User: The target is a Type II toxin-antitoxin system RelE/ParE family toxin from Bacteroidota.

Target sequence: MALKIEWTANAIEDYKQVVDYLLKEWPLKVAADFVNNLEERVDNLNSFPNIGMASLKDPSIRSIVITKHNKLYYRNSPGKIEILGIFDTRQSPGKNKYD

Starting nanobody, numbered sequentially along the chain: QVQLAETGGGLVQPGGARTLSCAASESISSLILMGWYRQAPGKPRELVAEIFSNGSTSYGDSLKGRFTISRDNAANTVNLQMNNLAPEDTALYYCNAWGITDEIGGDYWGQGTQVTVSS

Here is the predicted structure of the unmutated complex.
């Protein structure tokens, strides 16, 4: 069976904030490329749910790099992938609640 | 601009079911997110469900299991199946879309459709 991909409300808000930032500070194509890249990498989790780097704090949580500035965090559970958030790597490390 | 039109509201008895539908003026495959929010009198608007163009979903915490969001690319609609309705589900239900259009991203909202669950 195909894995079910769900997004937390926090993850959706993170996603909107990144896209809003890119639209404000960069050409439209940059935001569109980010959206396409993110969706492709999330779709790949159906086939490769363990491709992300496991969190030392919680091994059920994994991360994948979306851009040099953004990591996407997800939980791999039986039958589903839960997208937890998108963290901007330029923020201080203490604000990253997943690593 | 994206225009959204809701249908399917009305009066329903407790325990009943209802399907809301939202039609968009542009192809729903060009929108990143579509979904439903609801607002009861005197309460803030809250997330009911959202669905990505690729079929991924998000649900409000208290609504999971009773409500199912789906997309119909052929009809260009996003549908909300609501089961086991109770009086606390009475609200104005808004269709919402979010995506990148022309020059800016942002949210687009329908006018809302009333769902009333009789007590």
């Amino acid at each position: 069976m195909a894995l079910k991909i769900e997004w937390t409300a926090n993850a959706i808000e993170d996603y909107k904030q990144v896209v809003d930032y890119l639209l404000k500070e960069w050409p439209l194509k940059v935001a569109a490329d980010f959206v396409n890249n993110l969706e492709e990498r999330v779709d790949n989790l159906n086939s490769f749910p363990n491709i992300g780097m496991a969190s030392l704090k919680d091994p059920s949580i994994r991360s994948i790099v979306i851009t040099k500035h953004n990591k996407l965090y997800y939980r791999n559970s039986p039958g589903k992938i839960e997208i937890l958030g998108i963290f901007d790597t330029r923020q201080s490390p203490g604000k990253n609640k997943y690593d | 601009q994206v225009q959204l039109a809701e249908t399917g509201g009305g009066l329903v008895q407790p325990g009943g079911a209802r399907t809301l539908s939202c039609a968009a003026s542009e192809s729903i495959s060009s929108l990143i997110l579509m979904g439903w929010y609801r607002q009861a009198p005197g309460k803030p608007r809250e997330l009911v469900a959202e669905i990505f163009s690729n079929g991924s979903t998000s649900y409000g915490d208290s609504l999971k299991g009773r409500f199912t969001i789906s997309r119909d690319n052929a009809a260009n609609t996003v549908n909300l199946q609501m089961n086991n309705l109770a009086p606390e589900d009475t609200a104005l239900y808004y269709c919402n879309a979010w995506g990148i259009t022309d020059e800016i991203g942002g949210d687009y909202w329908g006018q809302g459709t009333q769902v009333t669950v009789s007590s």

Expert: All structures here are models, so every effect on binding is a prediction rather than a measurement.

User: What happens with Asp102 to Ser in the binder's CDR3?

Expert: Predicted binding is essentially unchanged. Either residue only grazes target Leu28, so the charge probably matters little here. The starting design remains the incumbent.

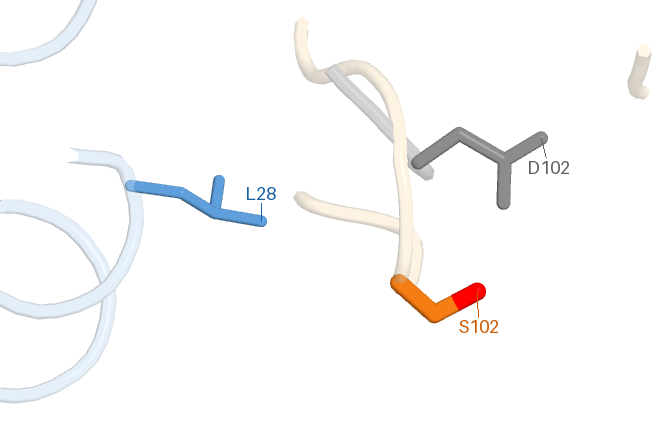
Asp102 to Ser near target Leu28, with the old side chain gray, the new one orange and target residues blue. Each close-up shows one of several predicted models, with close polar atoms joined by dashes; the text goes by what most predictions agree on, which may be fewer bonds.

User: And Trp98 to Asp, also in CDR3?

Expert: That is predicted to be severely damaging, and is dropped. Tryptophan rests against target Lys16 and Val19, whereas the mutant cannot be placed reliably. A small carboxylate probably cannot replace such a broad nonpolar surface.

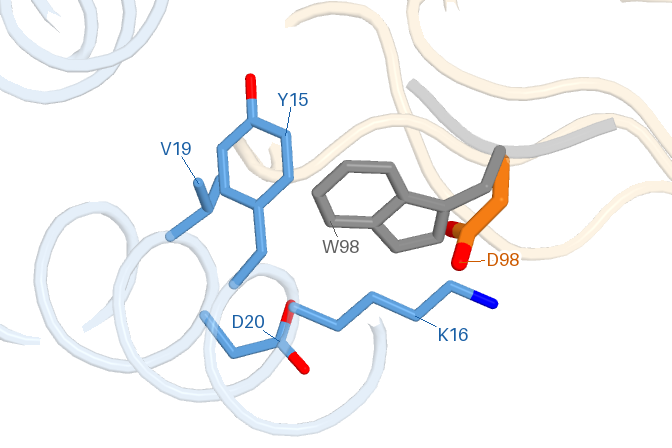
Trp98 to Asp, overlaid on the earlier design's pose, with target Tyr15, Lys16, Val19 and Asp20.

User: What about Ile32 to Phe in CDR1?

Expert: Predicted binding is reduced, so isoleucine stays. It lies against target Tyr15 and Val35, and the ring may be too bulky for that space, though the mutant's pose is too uncertain to tell.

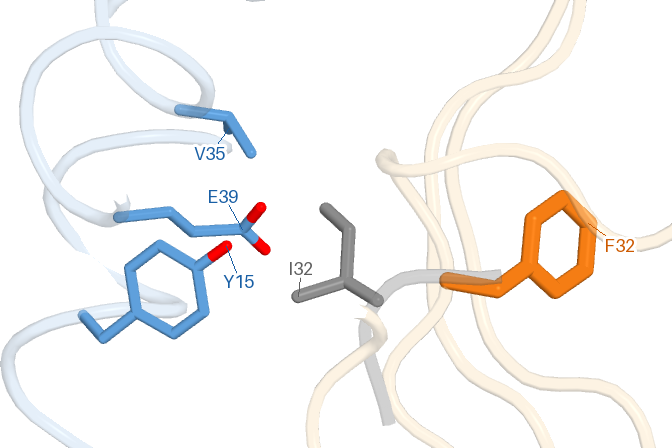
Ile32 to Phe beside target Tyr15, Val35 and Glu39.

User: How does Gly105 to Ser in CDR3 fare?

Expert: It is predicted to be helpful, and this mutant becomes the incumbent. Glycine only brushes target Leu23, while serine hydrogen-bonds to target Asp20. Binder Ser53 and Ser56 also gain hydrogen bonds, to target Glu39 and Trp7 respectively, although binder Ile100 leaves target Ala31. The benefit may therefore be spread over several sites.

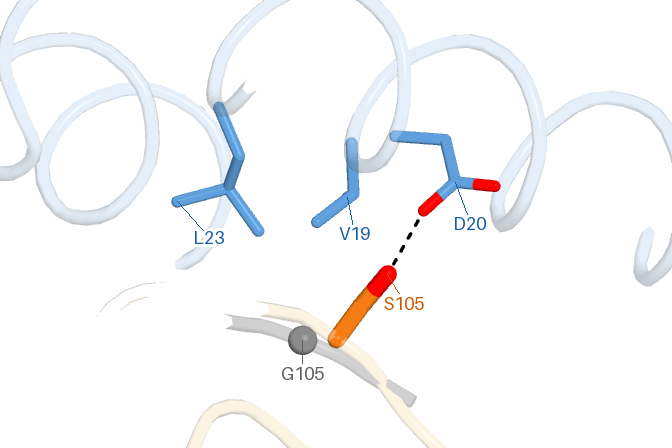
Gly105 to Ser with target Val19, Asp20 and Leu23.

User: What does Ser53 to Arg do in CDR2?

Expert: Predicted binding is improved, and the replacement is kept. Serine's hydrogen bond to target Glu39 gives way to a salt bridge and packing with the same residue. A long, positive side chain seems well matched to this acidic spot on the helix.

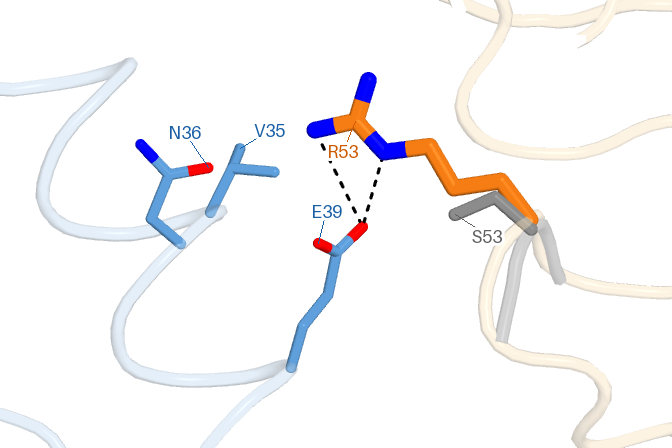
Ser53 to Arg with target Val35, Asn36 and Glu39.

User: Back in CDR3, what about Glu103 to Gly?

Expert: This is predicted to be advantageous, giving a new incumbent. Glutamate packs against target Leu28, while glycine makes only glancing contact with it and target Leu23. Meanwhile, binder Arg53 gains a hydrogen bond to target Asn36. Removing a charge from beside the leucines may help, as may a more flexible loop.

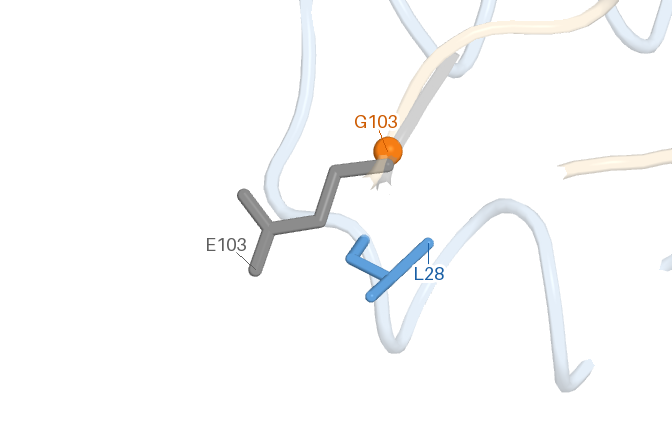
Glu103 to Gly near target Leu28.

User: And Ile32 to Leu?

Expert: It is predicted to be tolerated, but the incumbent stands. Leucine keeps target Val35 and loses target Tyr15, while binder Leu33 and Ser58 settle against target Ile12. These shifts appear to balance.

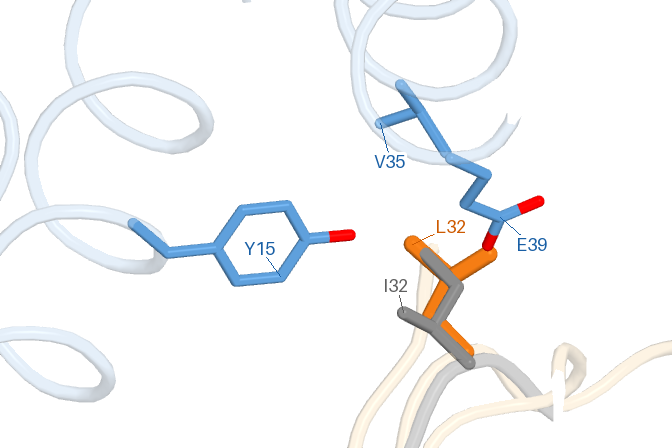
Ile32 to Leu beside target Tyr15, Val35 and Glu39.

User: Suppose Ile32 to Leu and Leu33 to Ile in CDR1 are combined with Phe52 to Leu and Asn54 to Gly in CDR2.

Expert: Together they improve predicted binding, and all four enter the incumbent. Leu32 again holds only target Val35. Ile33 packs against target Tyr15 and Lys16, where leucine merely skims target Ile12 and Lys16. Leu52 retains phenylalanine's contacts with target Trp7, Ile12 and Tyr15. Gly54 gives up asparagine's hydrogen bond to target Asp43.

Elsewhere, binder Ser58 meets target Ile12 and binder Tyr59 meets target Glu6, while binder Trp98 loses contact with target Tyr15. The nonpolar side chains may fit better as a set, but no single replacement can take the credit, and Ile32 to Leu alone is neutral.

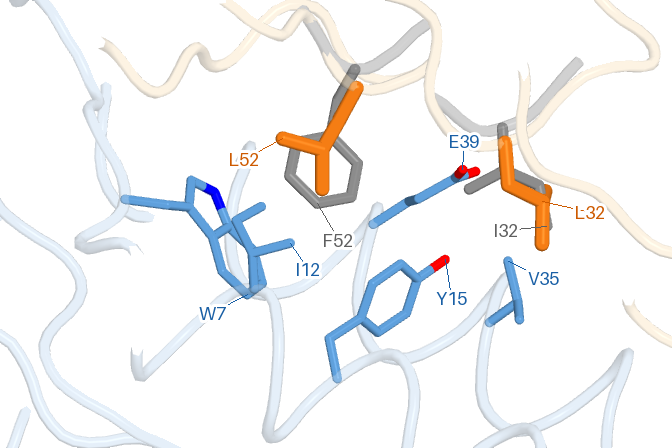
Phe52 to Leu and Ile32 to Leu with target Trp7, Ile12, Tyr15, Val35 and Glu39.

User: What about Trp98 to Leu?

Expert: Predicted binding is sharply reduced, so tryptophan stays. Leucine reaches target Val19 but not Lys16. Binder Tyr37 gains a hydrogen bond to that lysine, but binder Ser56 and Thr57 lose theirs to target Trp7 and Ile5. Taken with the aspartate mutant, this suggests that the position needs a large ring as well as nonpolar character.

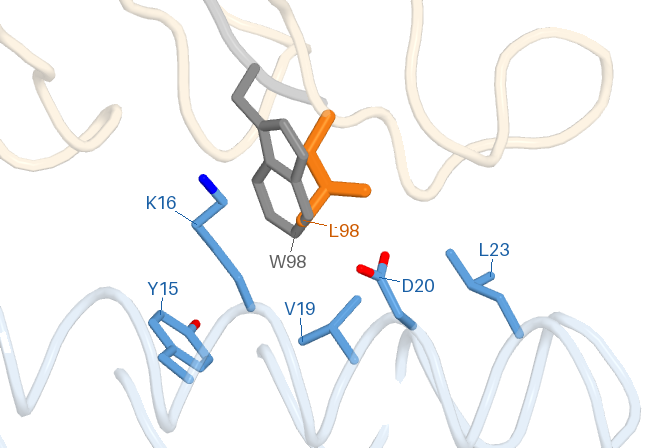
Trp98 to Leu with target Tyr15, Lys16, Val19, Asp20 and Leu23.

User: How does Ser58 to Ile in CDR2 compare?

Expert: The replacement is predicted to be harmless, though it is not adopted. Serine hydrogen-bonds to the backbone of target Trp7 and packs against that residue and target Ile12. Isoleucine loses the bond but adds contact with target Thr8 and Ala9, apparently an even trade.

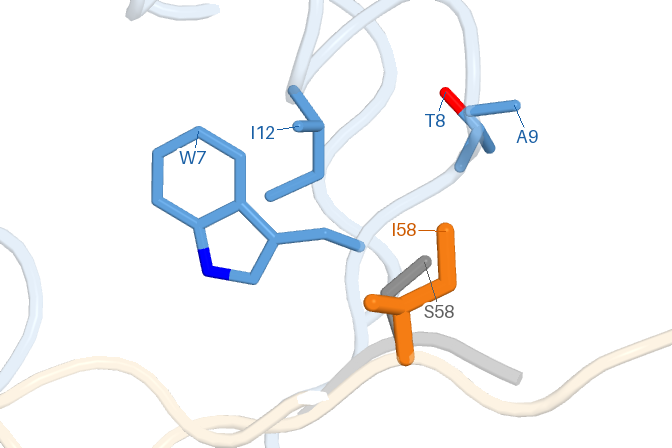
Ser58 to Ile with target Trp7, Thr8, Ala9 and Ile12.

User: And nearby Ser56 to Arg?

Expert: That is predicted to be harmful, and serine stays. Arginine still touches target Ile5 and forms a salt bridge with target Asp43, but the hydrogen bond to target Trp7 disappears. So does the backbone bond between binder Thr57 and target Ile5, suggesting that disturbed strand pairing outweighs the new charge pair.

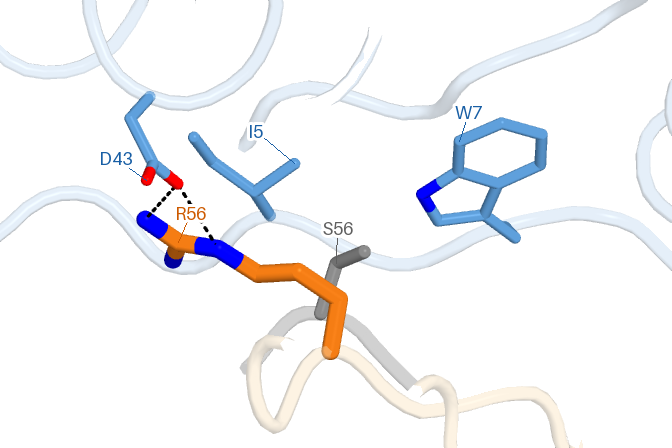
Ser56 to Arg with target Ile5, Trp7 and Asp43.

User: What does Leu52 to Tyr do?

Expert: It reduces predicted binding and is set aside. Both side chains contact target Trp7, Ile12 and Tyr15, so the contacts offer no clear explanation. Tyrosine's hydroxyl or extra bulk may sit poorly in this largely nonpolar patch.

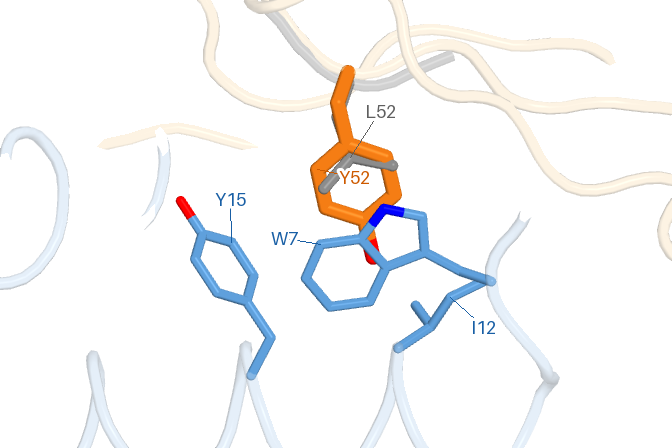
Leu52 to Tyr with target Trp7, Ile12 and Tyr15.

User: What about Thr57 to Ile in CDR2?

Expert: Predicted binding is about unchanged, and the incumbent keeps threonine. Either residue makes backbone-to-backbone hydrogen bonds with target Ile5 and Trp7. Those bonds need no particular side chain, and both residues are beta-branched, which suits a strand.

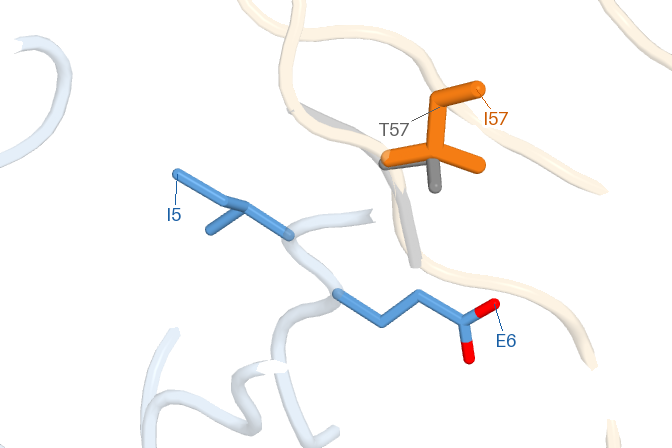
Thr57 to Ile with target Ile5 and Glu6.

User: How does Ile33 to Glu fare?

Expert: It is predicted to be very damaging, and is discarded. Glutamate keeps contact with target Lys16 and forms a salt bridge to it, but loses isoleucine's packing against target Tyr15. The ion pair probably cannot repay the cost of placing a charge in a nonpolar setting.

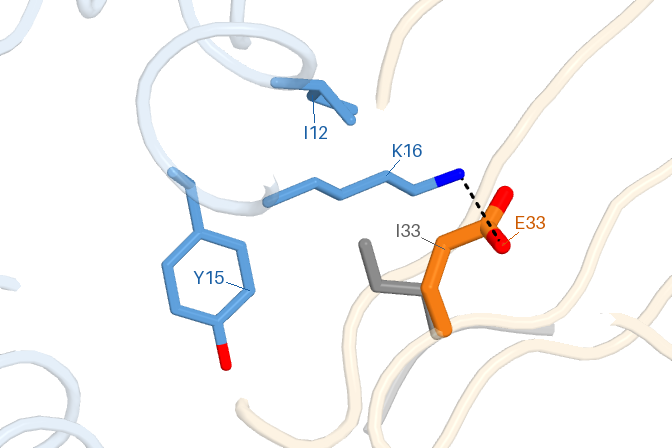
Ile33 to Glu with target Ile12, Tyr15 and Lys16.

User: And Ile33 to Arg?

Expert: Predicted binding is greatly reduced here too, so isoleucine remains. Arginine loses the packing against target Tyr15 and Lys16 and only grazes target Ile12. Binder Ser58 also stops packing against target Trp7 and Ile12, and a salt bridge from binder Asp107 to target Lys16 does not compensate. Since both charges do badly, the position seems to need a hydrophobic residue.

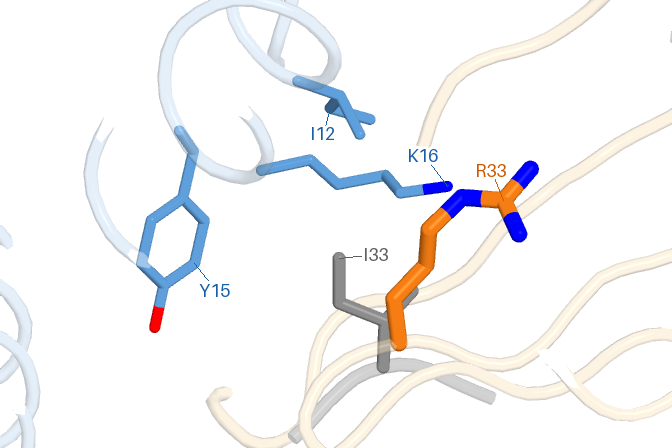
Ile33 to Arg with target Ile12, Tyr15 and Lys16.

User: What happens with Ser56 to Glu?

Expert: This one is predicted to be tolerated, without displacing the incumbent. Glutamate trades serine's hydrogen bond to target Trp7 for packing against it and target Val42, and still touches target Ile5. Unlike arginine, it leaves the backbone pairing of binder Thr57 intact, which may explain the difference.

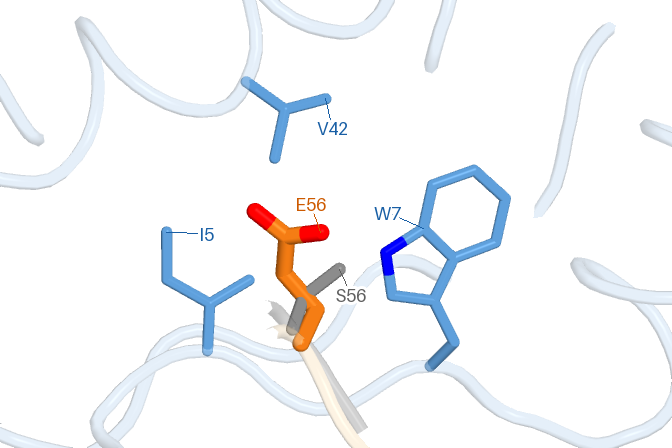
Ser56 to Glu with target Ile5, Trp7 and Val42.

User: And Ser58 to Arg?

Expert: It is predicted to be harmless, and the incumbent is retained. Arginine lies along target Trp7, Thr8 and Ala9, giving up serine's hydrogen bond and its contact with target Ile12. Binder Tyr59 leaves target Glu6, as it does in both tolerated and damaging mutants, so that contact seems dispensable.

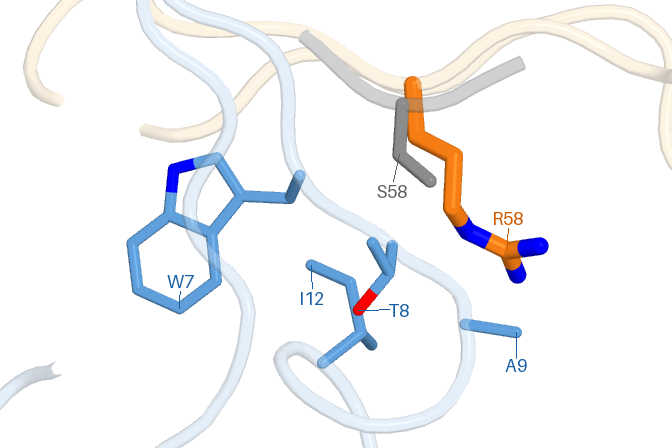
Ser58 to Arg with target Trp7, Thr8, Ala9 and Ile12.

User: Which design is best overall?

Expert: The incumbent, which carries Ile32 to Leu, Leu33 to Ile, Phe52 to Leu, Ser53 to Arg, Asn54 to Gly, Glu103 to Gly and Gly105 to Ser. Its predicted binding is greatly improved over the start, and its interface is modeled with confidence.

Final sequence: QVQLAETGGGLVQPGGARTLSCAASESISSLLIMGWYRQAPGKPRELVAEILRGGSTSYGDSLKGRFTISRDNAANTVNLQMNNLAPEDTALYYCNAWGITDGISGDYWGQGTQVTVSS

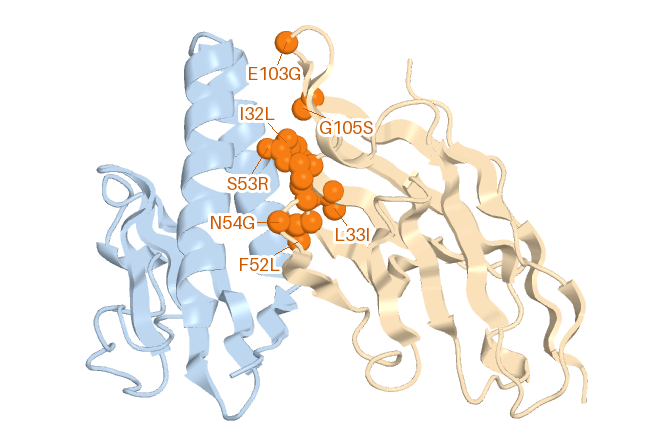
The final complex, with the target pale blue, the binder pale orange and side chains that differ from the start as orange spheres.

User: What does this target want from a binder?

Expert: The predictions favor nonpolar cover for its helices. That means binder Trp98 against target Lys16 and Val19, with aliphatic residues at binder positions 32, 33, 52 and 100 against target Trp7, Ile12, Tyr15, Val19, Leu23 and Val35.

They also favor CDR2 backbone pairing between binder position 57 and target Ile5 and Trp7. On the polar side, they favor binder Arg53 facing target Asn36 and Glu39, and binder Ser105 facing target Asp20. Glycine is preferred to glutamate at binder position 103, while positions 57, 58 and 102 accept the alternatives tried.

On the binder, the predictions argue against shrinking Trp98 or placing either charge at 33, phenylalanine at 32, tyrosine at 52 or arginine at 56. A new salt bridge appears to be a poor trade when it costs nonpolar packing or strand pairing.